Substitutions in a minibinder against a bacterial DUF2203 protein

The surface covered by the starting binder ran along two helices of the target, a bacterial DUF2203 domain-containing protein, and onto the loop between them. It mixed charged glutamates and arginines with small nonpolar side chains. The binder was a helical miniprotein of 91 residues. All structures and outcomes here were computed rather than measured, and real binding may differ.

Target sequence: MRLFTVEEARAVLRTLLPEIGRMVAAARRAEQLERRIVAAARTAAKNGHMRDRIPPQDEAGPGELEELRSVLQASLRTIAAAGVEVKDLRRGLVDFPAERAGEVVYLCYEYGEPDIQSWHPADTGYAGRRPLSEF

Starting binder: MSALEKAEELIKRLIRAFPNDEVAIELLRAGRSDLRDVSDEDLRRLMRRAGDEHAREGGPVEDVISAAAVVLALTGRPGLFEDYVEELRRR

The two are predicted to dock like this:
């Protein structure tokens, strides 16, 4: 397990931001497609025979969902190879392992924040976020 | 658990999830890969088996039709359940 200083984590974050952004976009688009698939299924059940419904060609394509899953896998591999842990795909929540007072802790970042500004103990997770002033 | 057992479990869970869309969405996220390598013939058999079991338990046919539509969309296999769904609507 790689342990980051704050400076190292911020440098790696700057390198990874485009990849985290692609991950977030792909995860959110996959969620949209999943919701459309479920809505189409309910419409087919309510309004009649599935053959009587012609779904829009771009709404429920298994090719697009498979492509999005491939993008997510590639993004996850790239982020993990840098020693970074993804905690929430759709929020873009990532953790950088670090050391504080001899214990493993996590510097955390959520996509959209300007930089790494917080950390949390291993045992509390994100819910126990503290500002870097306490690091 | 075998690939066919995982696929059948996913199908049964999808049928039971309706009309709750949020449960169905979670099942899609967790289980899409369980259908990737299952043959058309096996998917037809599993859907019929799960759907007929649901009907024997007094479950509405609409749940089975909804699940069939979702599985069709996930697998991209045109016409896969067409005969079974038409049969269900006649019951």

Each mutant was compared with its parent, the best design up to that point. Substitutions always refer to the binder.

1. The first mutant combined I to K at position 25, T to V at position 75 and E to W at position 82. I25, in helix 2, had rested on target E34, R35 and V38. T75, in helix 4, had no stable contact, and E82, in helix 5, formed a salt bridge with target R51. The mutant was expected to bind far less tightly than the parent. It could not be placed reliably on the target. Adding charge at a packed site and removing a salt bridge may both have cost something.

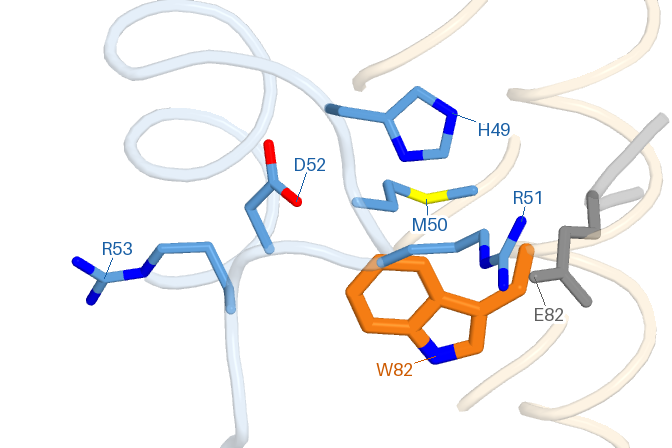
E to W at position 82, with the mutant laid onto the parent's pose near target M50, R51 and D52; in the close-ups the old side chain is gray, the new one orange and the target's residues blue. Only one of the repeated predictions is pictured each time, with dashes for its possible hydrogen bonds; a bond that most other predictions lack is treated as absent in the text.

2. Next came I to M at position 25, R to K at position 36 and E to A at position 86. I25 lay against target E34, R35 and V38, while R36 in helix 2 had no lasting partner and E86 in helix 5 only grazed target R51. Once these were introduced, the binder was predicted to hold the target more loosely. Its placement was uncertain, and no single substitution could be blamed.

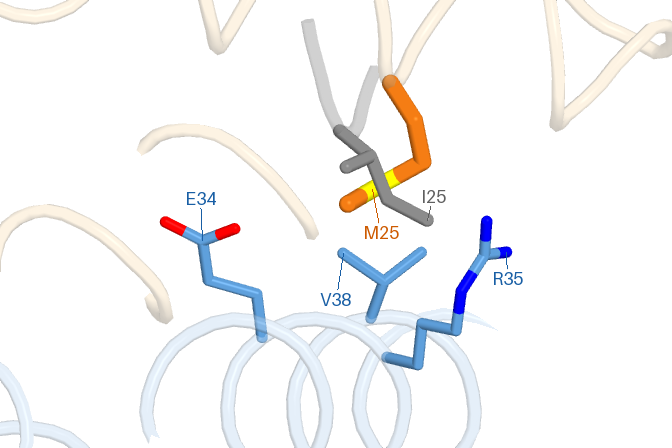
I to M at position 25, beside target E34, R35 and V38.

3. I to V at position 25 was paired with E to V at position 82, altering the residues that met target V38 and R51, respectively. With both applied, binding was presumably reduced. No dependable pose emerged. Valine is shorter than isoleucine and cannot form a salt bridge, so either site may have suffered.

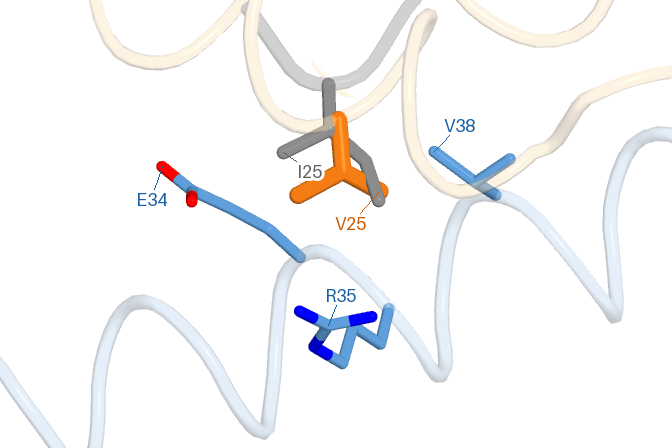
I to V at position 25, beside target E34, R35 and V38.

4. This mutant carried D to E at position 21 and A to P at position 73. D21, in the loop after helix 1, had touched target V38 and formed a salt bridge with R42. A73, in helix 4, brushed target I37 and P62. The pair was predicted to be detrimental to binding, and the complex was poorly defined. Proline may have disturbed the helix, although the longer acid was not tested separately.

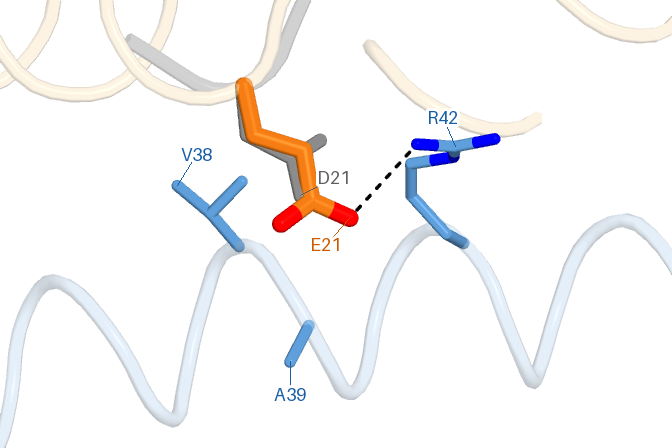
D to E at position 21, near target V38, A39 and R42.

5. D to V at position 21 was tried alone, at the same site against target V38 and R42. The mutant was expected to bind less tightly than the parent and had no trustworthy pose. Valine gave up the charge that paired with target R42, which suggested that this salt bridge helped hold the starting binder.

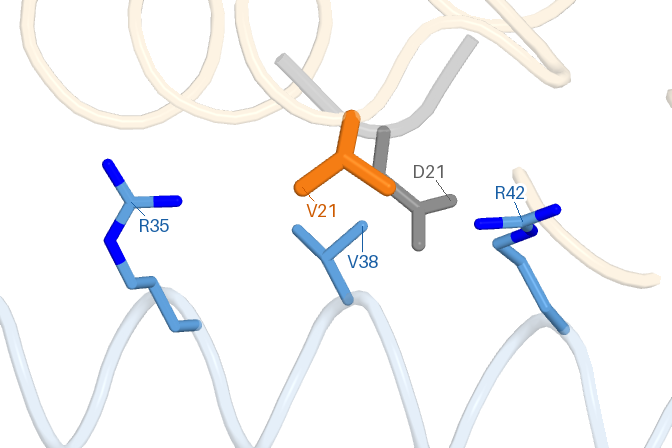
D to V at position 21, near target R35, V38 and R42.

6. L to Y at position 28 changed a helix 2 residue that had leaned on target E34 and made a backbone hydrogen bond with R69. With tyrosine in place, the modelled binding was looser. The pose was again unresolved; perhaps the ring was too bulky for the space.

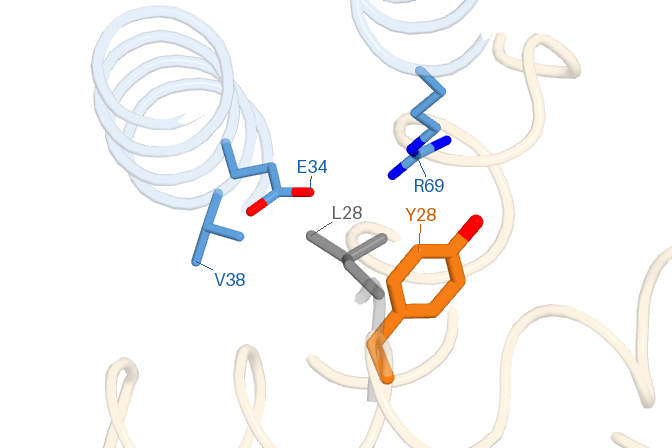
L to Y at position 28, near target E34, V38 and R69.

7. R to F at position 29, in helix 2, replaced an arginine that had formed salt bridges with target E31 and E34 but sat near the like charge of target R90. With this substitution, predicted binding was greatly enhanced, and the mutant became the parent. The binder shifted, and F29 lay against target A27, E31, E34, L89 and R90, with a backbone hydrogen bond to E34. Binder R36 gained a salt bridge with target E66 and binder F81 reached target A44, while binder V85 left target M50. Relieving repulsion and burying nonpolar surface probably outweighed the lost salt bridges.

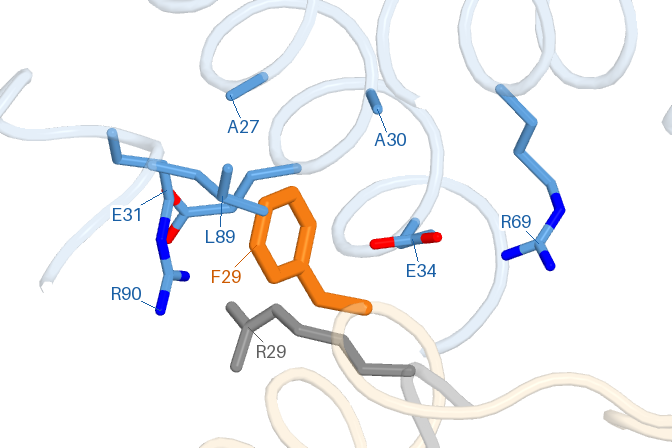
R to F at position 29, among target A27, E31, E34, L89 and R90.

8. S to A at position 66 altered a helix 4 residue in faint contact with target A41, R42 and A45. It was predicted to be strongly detrimental to binding. Alanine kept only a marginal touch on target A45. The hydroxyl may have mattered, but the contacts did not explain so large an effect.

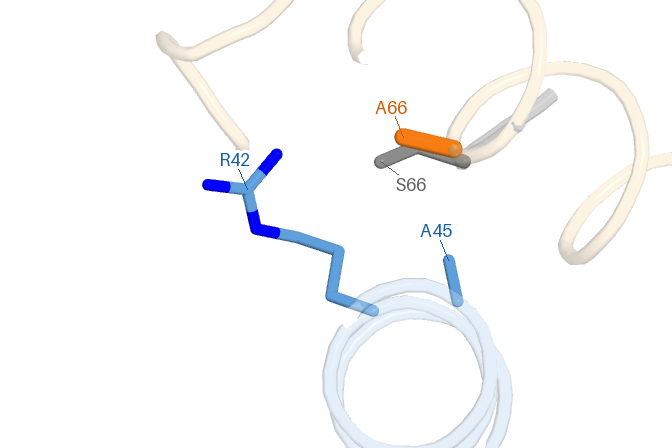
S to A at position 66, near target R42 and A45.

9. A to S at position 24 changed a loop residue with no regular target contact. The mutant was expected to bind less tightly than the parent. S24 just reached target E34, and the binder moved. Binder V23 gained packing on target V38, but binder D21 lost its packing on V38 and R42, and binder E22 its salt bridge with target R35. The effect probably arose from this rearrangement.

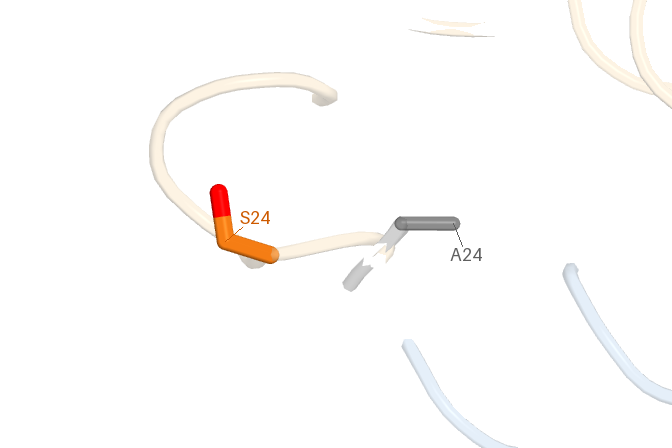
A to S at position 24, with the parent laid onto the new pose and no target residue close enough to be drawn.

10. A to S at position 24 returned, together with A to W at position 73 and E to S at position 82. A24 had no regular partner, A73 rested on target I54, and E82 skimmed target G48, H49 and M50. Once all three were introduced, the binder was predicted to bind more tightly, and this mutant became the parent. In a shifted pose, W73 spread over target L33, I37, I54, G61, P62 and L65. S24 grazed target E34, and S82 made no stable contact. Filling a nonpolar patch with tryptophan was a plausible reason, since S24 alone had been unfavorable, but the effects at positions 73 and 82 were not separated.

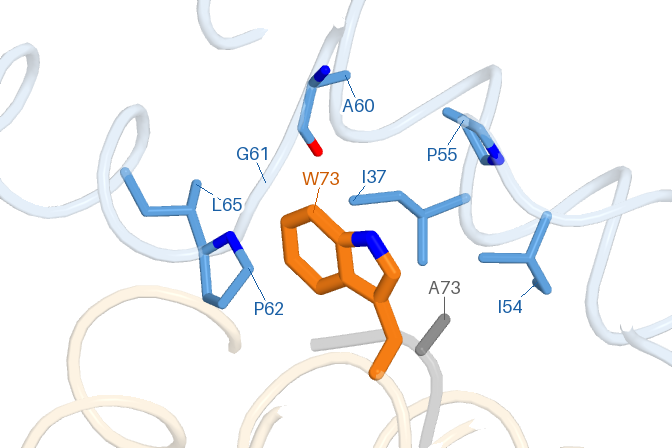
A to W at position 73, among target I37, I54, G61, P62 and L65.

11. R to E at position 36 was combined with S to A at position 66. R36 had paired with target E66, and binder S66 lightly touched target A41, R42 and A45. With both applied, binding was presumably reduced. A66 settled on target A41, while E36 faced the like charge of target E66. Repulsion was a likely contributor, though the alanine had also been unfavorable alone.

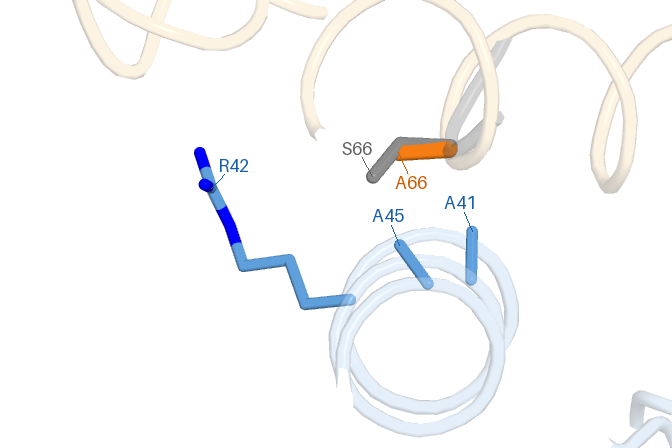
S to A at position 66, near target A41, R42 and A45.

12. This mutant had R to N at position 32 and S to T at position 66. R32, in helix 2, had lain on target P62 and formed a salt bridge with E66; binder S66 still skimmed target A41, R42 and A45. The pair was predicted to be detrimental to binding. N32 hydrogen-bonded to the backbone of target P62 and touched L65, and T66 pressed on target A41 and R42. These contacts may not have repaid the lost salt bridge, or threonine may have fitted poorly.

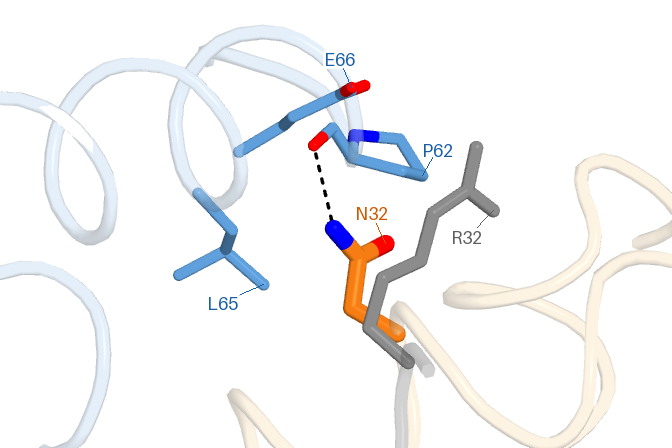
R to N at position 32, near target P62, L65 and E66.

13. V to R at position 23 came with P to I at position 78. V23, in the loop, had covered target V38, and P78, in helix 5, brushed target M50 and R51. The mutant was expected to bind far less tightly than the parent. R23 formed a salt bridge with target E34 but approached the positive R42, and I78 met target I37, I54 and Q57. The binder shifted, and its F18 lost its hold on target A41 and R42. Repulsion and this displacement may have outweighed the new contacts.

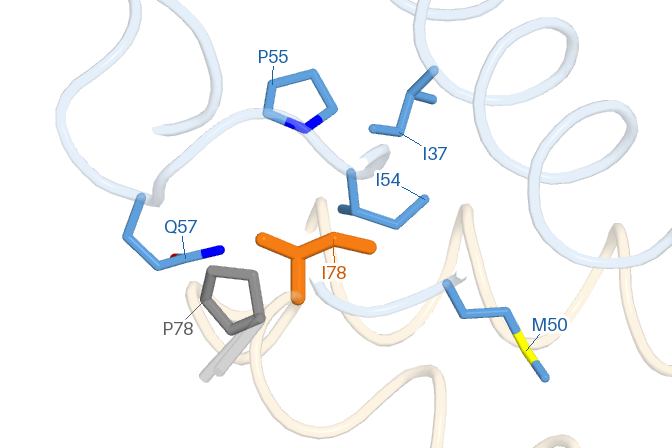
P to I at position 78, near target I37, M50, I54 and Q57.

14. I to Y at position 25 was paired with I to L at position 65. I25 by then lay on target A30 and E34, and I65, in helix 4, on target A45. Once both were introduced, the modelled binding was tighter, and the mutant became the parent. Y25 rested on target A30 and E31 and made a backbone hydrogen bond with E34, while binder L65 kept the contact with target A45. The ring may have suited this shallow surface better than an aliphatic chain, but neither substitution was tested alone.

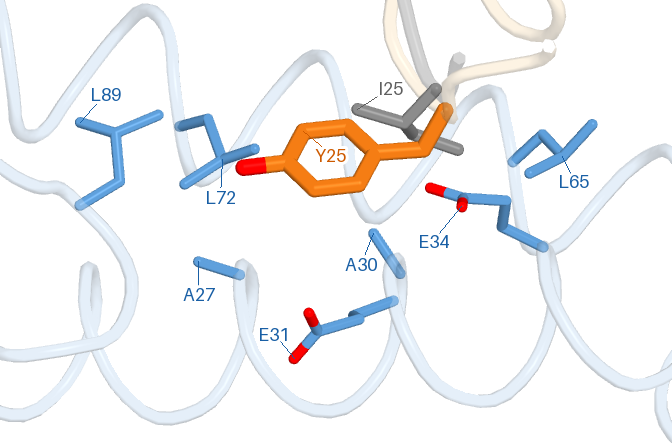
I to Y at position 25, near target A27, A30, E31 and E34.

15. Next were L to V at position 74 and P to A at position 78. L74, in helix 4, had lightly touched target P62 and L65, and P78 now sat against target M50 and D52. With both applied, predicted binding was sharply reduced. V74 packed against target L65, but A78 kept only target D52. Elsewhere, binder Y25 lost its hydrogen bond and binder F29 left target L68. The smaller side chains may have loosened the fit across the interface.

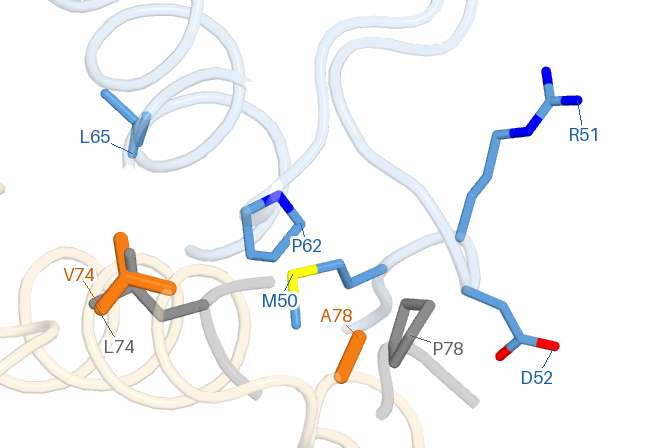
P to A at position 78 and L to V at position 74, near target M50, D52, P62 and L65.

16. F to L at position 29 replaced a ring that, as the pose changed, had come to lie on target L65, L68, R69 and L72, with a backbone hydrogen bond to R69. The substitution was predicted to be detrimental to binding. L29 touched target L65, E66 and R69 but lacked the hydrogen bond and missed L68 and L72. Leucine was probably too small to cover this patch.

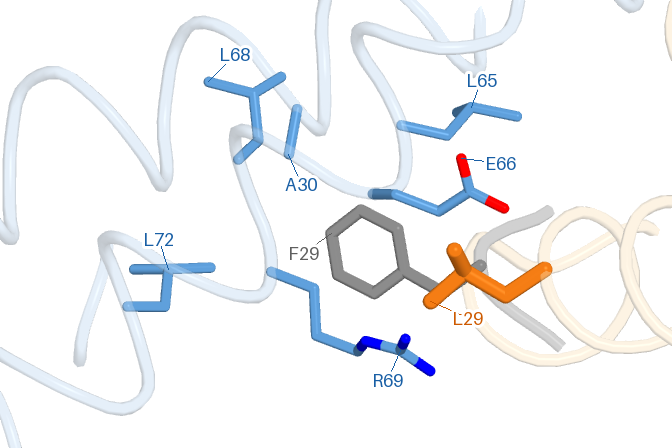
F to L at position 29, near target L65, E66, L68, R69 and L72.

The best design was mutant 14, which had a confidently modelled interface and was predicted to bind far better than the starting binder. It carried S24, Y25, F29, L65, W73 and S82 in place of the original residues.

Final binder: MSALEKAEELIKRLIRAFPNDEVSYELLFAGRSDLRDVSDEDLRRLMRRAGDEHAREGGPVEDVLSAAAVVLWLTGRPGLFSDYVEELRRR

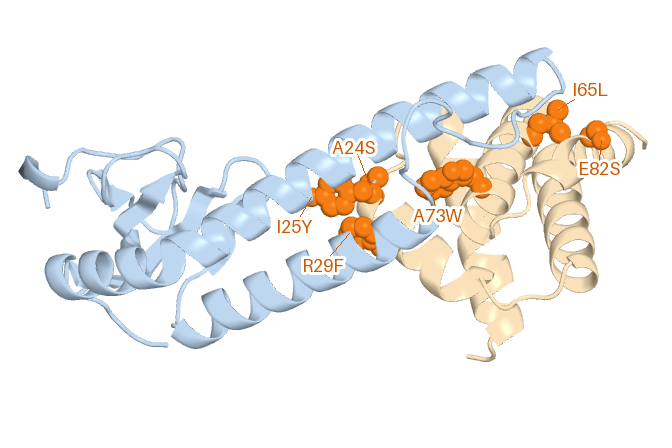
The whole final complex, with the target pale blue, the binder pale orange and the side chains that differ from the start as orange spheres.

For this target, the predictions favored aromatic side chains on nonpolar patches. The clearest case was binder F29 on target L65, L68, R69 and L72, where phenylalanine outdid both arginine and leucine. Binder W73, against target I37, I54 and P62, and binder Y25, against target A30 and E31, fitted the same pattern, though each arrived with other substitutions. Binder F18 covered target A41 and R42, and binder P78 and F81 covered the target loop around M50.

Around this packing, the predictions favored complementary charges: an acid at binder position 21 for target R42, and arginines at positions 32 and 36 for target E66. They also favored keeping binder S66, despite its faint contacts, and L28. Designs tended to fare worse when they set like charges together, put proline within helix 4 or shrank the side chains covering the nonpolar patches.